Researcher: The target is a DUF3253 domain-containing protein from Limnobacter, possibly just one domain of it, and the binder is a nanobody.

Target sequence: MNSADIDLPNAILTLLAQRRAGASICPSEVARQVGGADWRSWMEPVRQAGRQLAQEGRLRVTQKDATLDPTKPWHGAIRFRLPD

Starting nanobody: EVQLVESGGGLVQPGGSLRLSCTTSTSISSLYAVGWYRQAPGKQRELVASILSDGNTYYADSMKGRFTISRDNARNTVFLEMNNLTTEDTAVYYCNALRWINRTKVGRYWGQGTQVTVSS

Here is the predicted structure of the unmutated complex.
Amino acid sequence: MNSADIDLPNAILTLLAQRRAGASICPSEVARQVGGADWRSWMEPVRQAGRQLAQEGRLRVTQKDATLDPTKPWHGAIRFRLPD
Amino acid sequence: EVQLVESGGGLVQPGGSLRLSCTTSTSISSLYAVGWYRQAPGKQRELVASILSDGNTYYADSMKGRFTISRDNARNTVFLEMNNLTTEDTAVYYCNALRWINRTKVGRYWGQGTQVTVSS
């Protein structure tokens, strides 16, 4: 088996680019794509990558109808979307 | 780079037990996840168990509470206790680790594997 470096921002943006305009994705969709059955081990890395993208203005993180501040703590279910 | 070395595999009778060890070349406290996979001949590799840096553990449904994953940070070792083994558990068992490379990249590392054979 090969070791690999996984670029999580790219994985997030690639998955969003495959969806319809305006669509959102759950972090677990990305985690399942990179980790398969081990997706739970990937959830925090994916959330962190989404936070980083949002801080850079390249992603919008939402909860229900609200855009979250990527510099503050957040909990519960979130969704990733391309910025407006 | 993280080096992972598995040990503890071998031949065991059905109903028996084994403990697998995975020793890491870096401090295990710096790894954010360590897990075990297995691959039997002709089958896809499947998750067995994982332990995250926060201590949470996860098991594949097929293990039915027979397997326990644990870690010993002082010895840089993650264990897989396997009980009530059956011939269906025969496989090469691989250790897997995830480590932050930077804020957004994760390194995924594999060991060479240890053979477990359950046979009467």

Where is the site?

Modeller: It spans the target's N-terminal stretch, including a strand from A4 to D7, the loop at A37 and D38, and a helical face from R40 to Q52. Numbering is sequential along each chain, with no antibody scheme. All structures and binding effects here are computed, not measured.

Researcher: What does T104P do in the nanobody's CDR3?

Modeller: It is predicted to be neutral, so the starting design remains the current lead. T104 makes a backbone hydrogen bond with target L8 and rests against P9 and Q52. Proline, lacking an amide hydrogen, loses that bond and lies against target Q48, A49 and Q52. Binder R103 also loses its hydrogen bonds, while Y32 reaches target S41. The new packing may offset the losses.

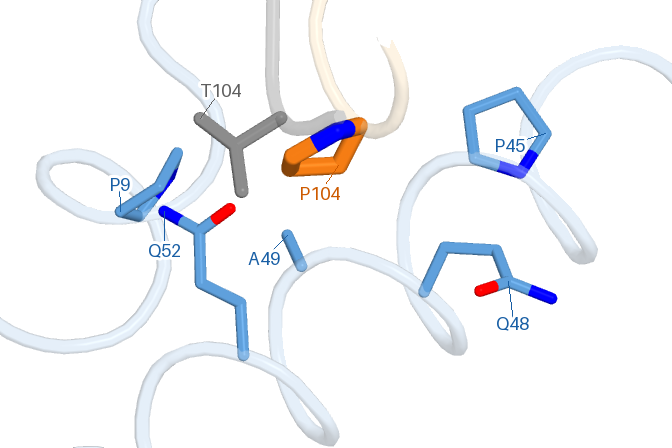
T104P near target P9, Q48, A49 and Q52, with the old side chain gray, the new one orange and target residues blue. Dashes in these pictures mark polar contacts in a single prediction; the text counts only contacts that most of the models share.

Researcher: And T104F?

Modeller: Predicted affinity decreases sharply. The mutant has no reliable docked position, so its contacts cannot be read. A phenyl ring may be too large for the space threonine occupies beside target P9 and Q52.

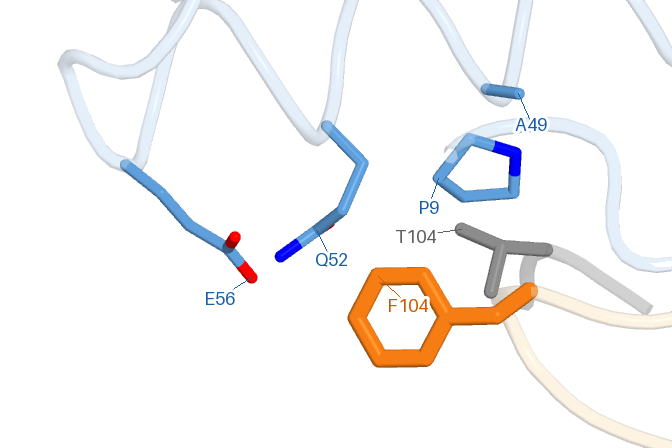
T104F with target P9, A49, Q52 and E56.

Researcher: What about R103P, one residue earlier?

Modeller: Predicted binding is about the same, and the substitution is not kept. Arginine's hydrogen bonds to target Q52 and Q55 give way to one from the proline backbone to Q48, and binder Y32 gains contact with target S41. The arginine's bonds seem replaceable, perhaps because water competes well for such polar partners.

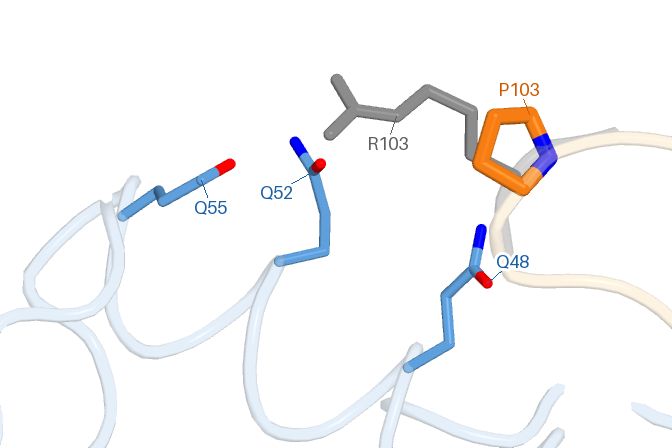
R103P with target Q48, Q52 and Q55.

Researcher: How does Y109R fare, at the end of CDR3?

Modeller: Predicted affinity increases greatly, and this mutant becomes the current lead. Tyrosine simply leans on target S3, whereas arginine forms a salt bridge with D5 and hydrogen-bonds to the A4 backbone. Its neighbours engage too: binder R108 bonds to the backbone of target V34, and W110 touches target N2 and makes a backbone hydrogen bond to S3. Binder R103 loses its bond to target Q55. A long, positive side chain plausibly suits this acidic strand and helps secure the N-terminus.

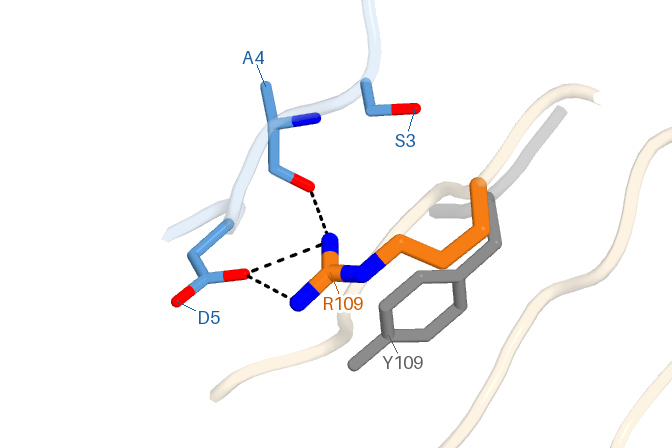
Y109R with target S3, A4 and D5.

Researcher: With R109 in place, what does S50Y do in CDR2?

Modeller: It is expected to be a weaker binder. Serine hydrogen-bonds to target D38, and tyrosine replaces that with packing against D38 and S41. Binder R108 trades its bond to target V34 for a salt bridge with D38, and V106 gains contact with target L8. These gains apparently fail to compensate, suggesting that a small hydroxyl serves D38 better than a ring.

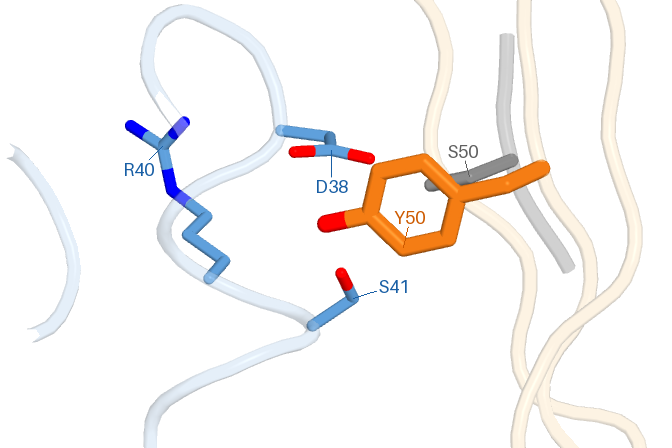
S50Y with target D38, R40 and S41.

Researcher: Back in CDR3, what about L98W?

Modeller: Predicted binding is much weaker. Leucine nestles against target S41 and W42, but with tryptophan the complex has no dependable arrangement. The rigid double ring probably cannot fit there.

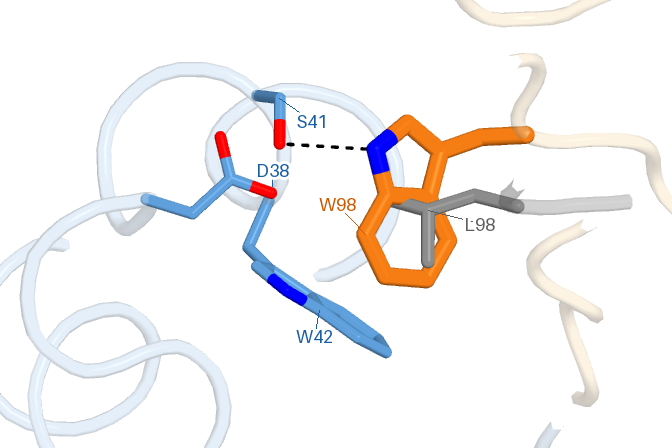
L98W with target D38, S41 and W42.

Researcher: And a smaller residue there, L98S?

Modeller: That is predicted to be strongly deleterious. Serine only grazes target W42, giving up leucine's packing on both it and S41. Binder V106 also loses contact with target P45, although S50 gains a hydrogen bond to target S41. The position seems to need enough length to cover W42.

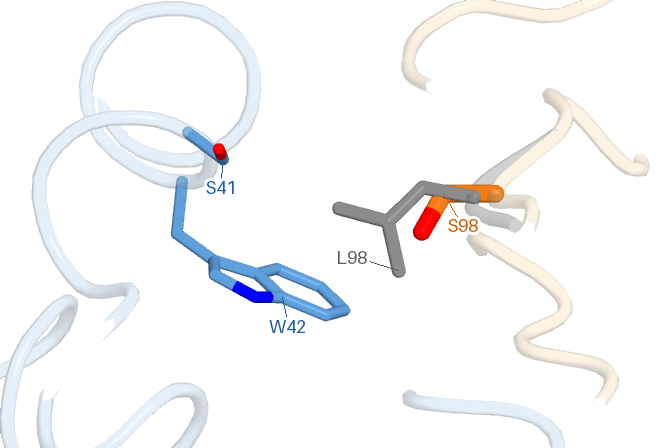
L98S with target S41 and W42.

Researcher: What happens with T104I?

Modeller: Predicted affinity decreases steeply. In the current lead, threonine bonds to target L8 through its backbone and touches P9, A49 and Q52. Isoleucine keeps only P9. Binder R103 and K105 lose contacts with target Q48 and D5 respectively, while binder Y32, A33 and V106 gain some elsewhere. Since proline is tolerated without the L8 bond and phenylalanine is not, the likelier problem is bulk.

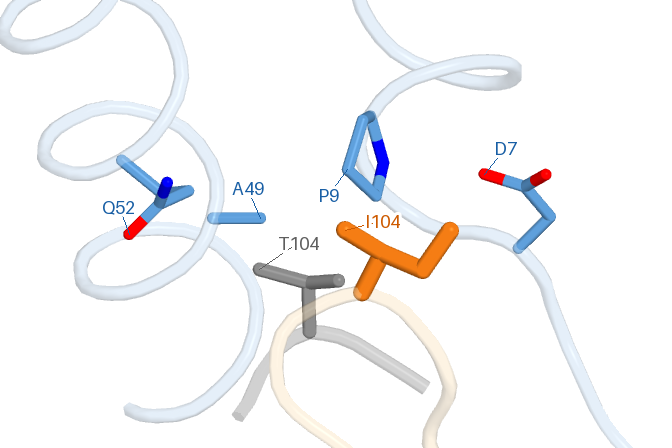
T104I with target D7, P9, A49 and Q52.

Researcher: In CDR1, what does A33Y do?

Modeller: The mutant is expected to be a far weaker binder. Alanine lies at the edge of contact with target S41, and tyrosine leaves no convincing bound structure. A light contact need not mean spare room, and the ring may crowd the target or the nanobody's own loops.

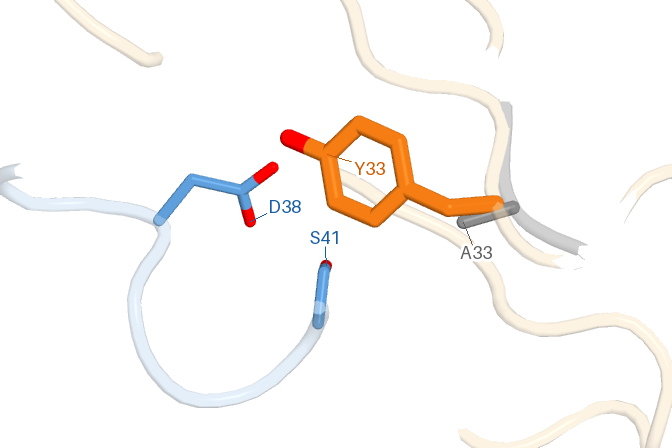
A33Y laid onto the earlier design's pose, with target D38 and S41.

Researcher: How about W100Y in CDR3?

Modeller: It is predicted to be beneficial and joins R109 in the current lead. Tryptophan lies against target P45 and Q48, and tyrosine keeps just P45. Aromatic rings stack well on proline, and the smaller ring may sit more comfortably, but the contacts alone do not explain the gain.

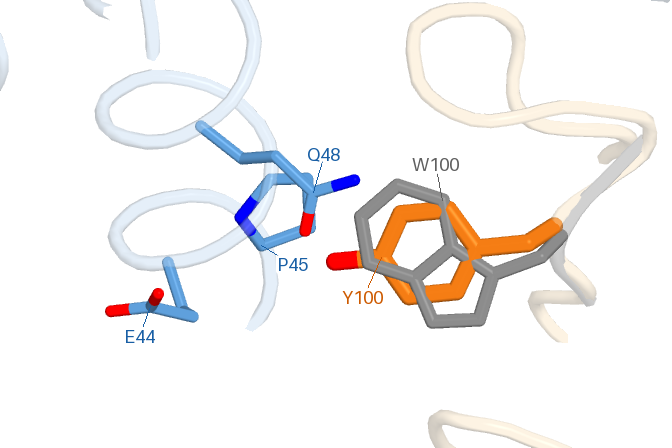
W100Y with target E44, P45 and Q48.

Researcher: What does L98R do on that background?

Modeller: Predicted affinity is essentially unchanged, so leucine stays. Arginine preserves the packing on target W42, hydrogen-bonds to S41 and adds a salt bridge with D38, while binder Y58 gains contact with target S41. Its flexible carbon chain probably stands in for leucine, and the cost of pulling charges out of water may cancel the value of the new bonds.

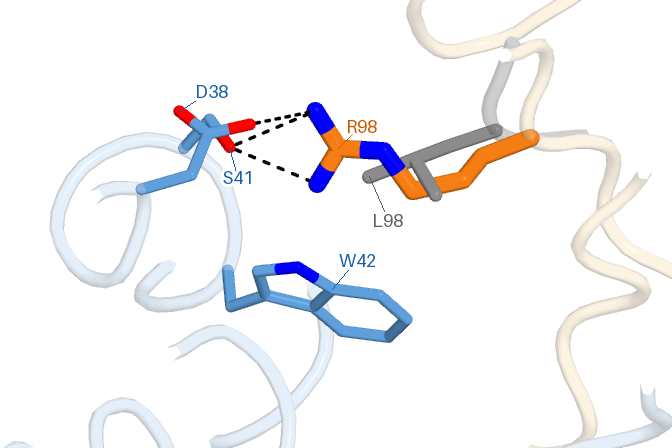
L98R with target D38, S41 and W42.

Researcher: And L98Y?

Modeller: Predicted binding is far weaker. Tyrosine touches target S41 and W42, as leucine does, and even adds a hydrogen bond to D38, so the contacts do not account for the drop. Taken together, the substitutions here suggest a space that accepts a fairly long, flexible chain, is underfilled by serine and is strained by aromatic rings.

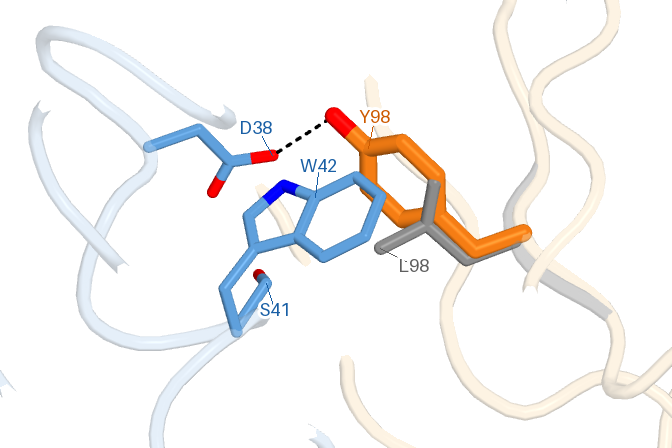
L98Y with target D38, S41 and W42.

Researcher: What about G107V, further along CDR3?

Modeller: It is predicted to be severely deleterious, with no trustworthy placement on the target. Glycine only brushes target A4 and D5, but it sits between binder V106 and R108, whose backbones pair with target I6 and A4. A branched side chain may obstruct that pairing, or the backbone may need a shape that glycine adopts more easily.

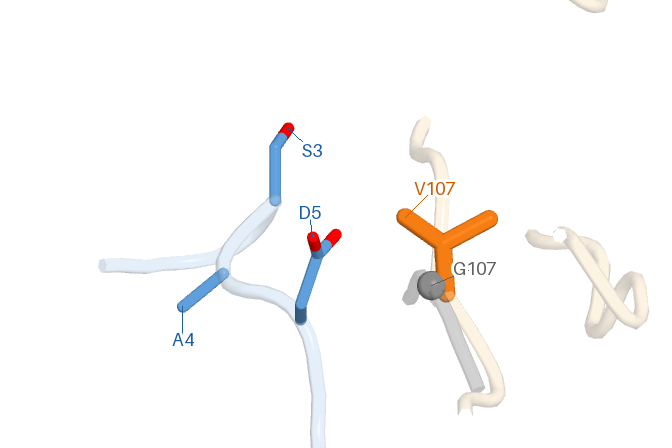
G107V with target S3, A4 and D5.

Researcher: What if R109Y restores the original tyrosine, with Y100 still present?

Modeller: Predicted affinity decreases, so arginine is retained. The salt bridge to target D5 and the bond to the A4 backbone disappear, leaving tyrosine against S3. Binder W110 loses its contact with target N2 and its backbone bond to S3, though S50 gains a bond to target S41. The reversal supports arginine's contribution in this background too.

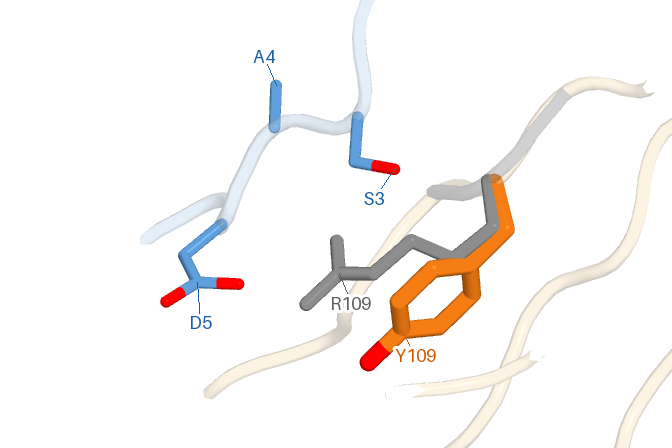
R109Y with target S3, A4 and D5.

Researcher: Returning to CDR2, what does S50G do?

Modeller: Predicted binding is much weaker, and no bound arrangement can be trusted. Glycine removes the hydroxyl that bonds to target D38 and may also loosen the nanobody's backbone. Alongside the tyrosine result, this suggests that the position needs a small polar group, and that smallness alone is insufficient.

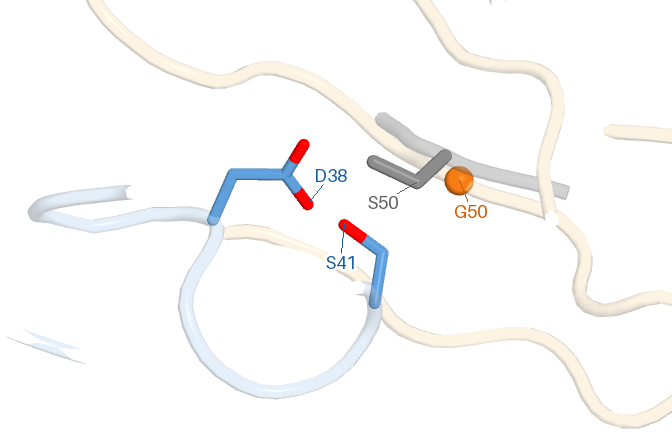
S50G with target D38 and S41.

Researcher: And nearby, L52S?

Modeller: This mutant is expected to be a weaker binder. Leucine rests on target S41, while serine makes no lasting contact. Binder S50 also loses its hydrogen bond to target D38, although Y58 gains one to target R40. Leucine may both cover the helix and keep S50 positioned.

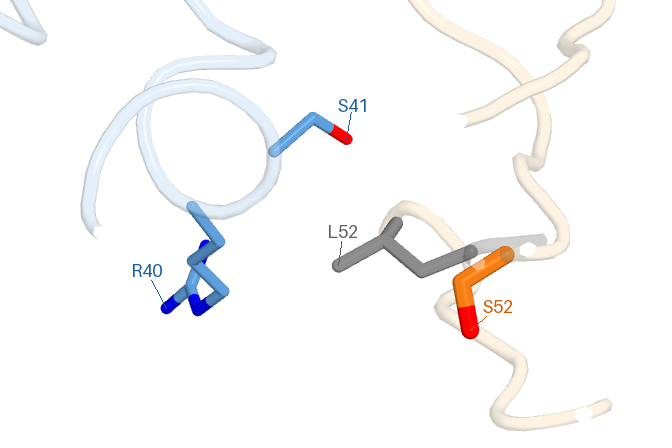
L52S with target R40 and S41.

Researcher: How does Y58Q compare, also in CDR2?

Modeller: It is predicted to be deleterious. Tyrosine lies against target R40. Glutamine keeps that contact and adds hydrogen bonds to D38 and S41, and binder S50 bonds to target S41 as well. The extra bonds do not explain a loss, but a flat aromatic face may partner arginine better than a flexible amide does.

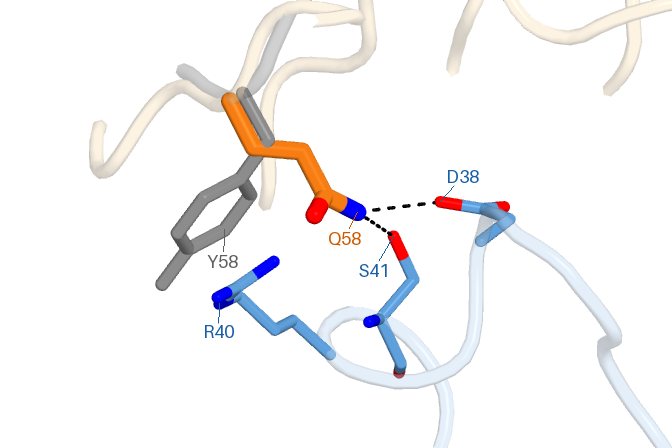
Y58Q with target D38, R40 and S41.

Researcher: What does Y32L do in CDR1?

Modeller: Predicted binding is stronger, and the mutant becomes the current lead. Tyrosine touches target S41 and P45, whereas leucine touches only P45. A compact nonpolar side chain may fit better against the proline, which binder Y100 also contacts, though no new contact explains the improvement.

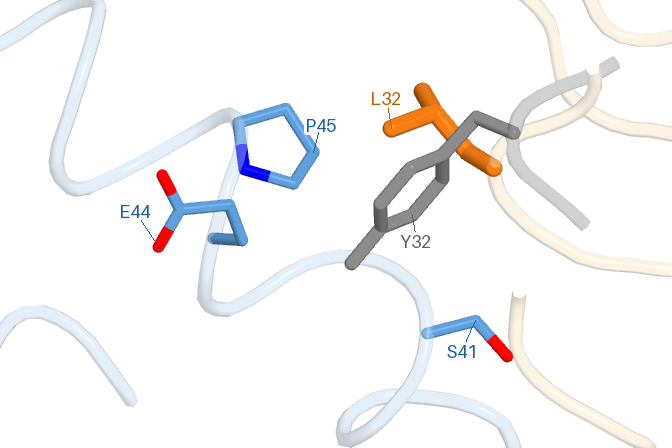
Y32L with target S41, E44 and P45.

Researcher: Which design is best overall?

Modeller: The one combining Y109R, W100Y and Y32L. Its predicted binding is much stronger than the starting nanobody's, and its interface is modelled with confidence.

Final nanobody: EVQLVESGGGLVQPGGSLRLSCTTSTSISSLLAVGWYRQAPGKQRELVASILSDGNTYYADSMKGRFTISRDNARNTVFLEMNNLTTEDTAVYYCNALRYINRTKVGRRWGQGTQVTVSS

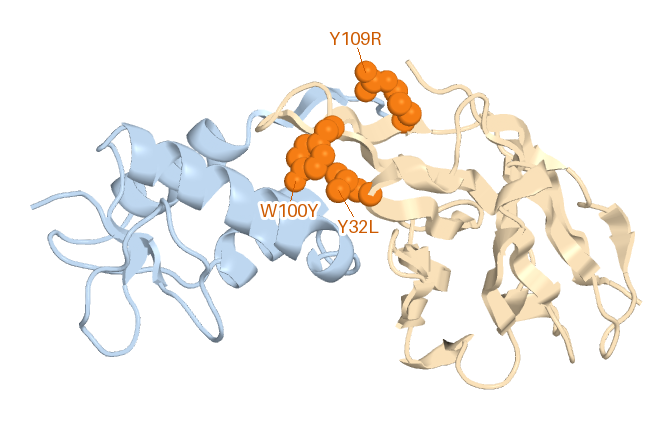
The whole final complex, with the target pale blue, the binder pale orange and side chains that differ from the start as orange spheres.

Researcher: So what does this target want from a binder?

Modeller: The predictions favor a CDR3 that runs along the target's N-terminal strand, with binder T104, V106 and R108 pairing backbone to backbone with target L8, I6 and A4. They favor a compact residue at binder position 104, glycine at 107 and arginine at 109, facing target D5, with binder W110 against the N-terminus.

On the target's helix, they favor binder L32 and Y100 against P45, leucine or arginine at 98 over W42, L52 against S41 and the aromatic Y58 against R40. Target D38 is best met by the small hydroxyl of binder S50.

They argue against added bulk at binder positions 33, 50, 104 and 107, aromatic rings at 98, and trimming 50 to glycine or 52 and 98 to serine. Extra hydrogen bonds alone do not reliably improve predicted affinity here; the side chain's fit appears to matter more.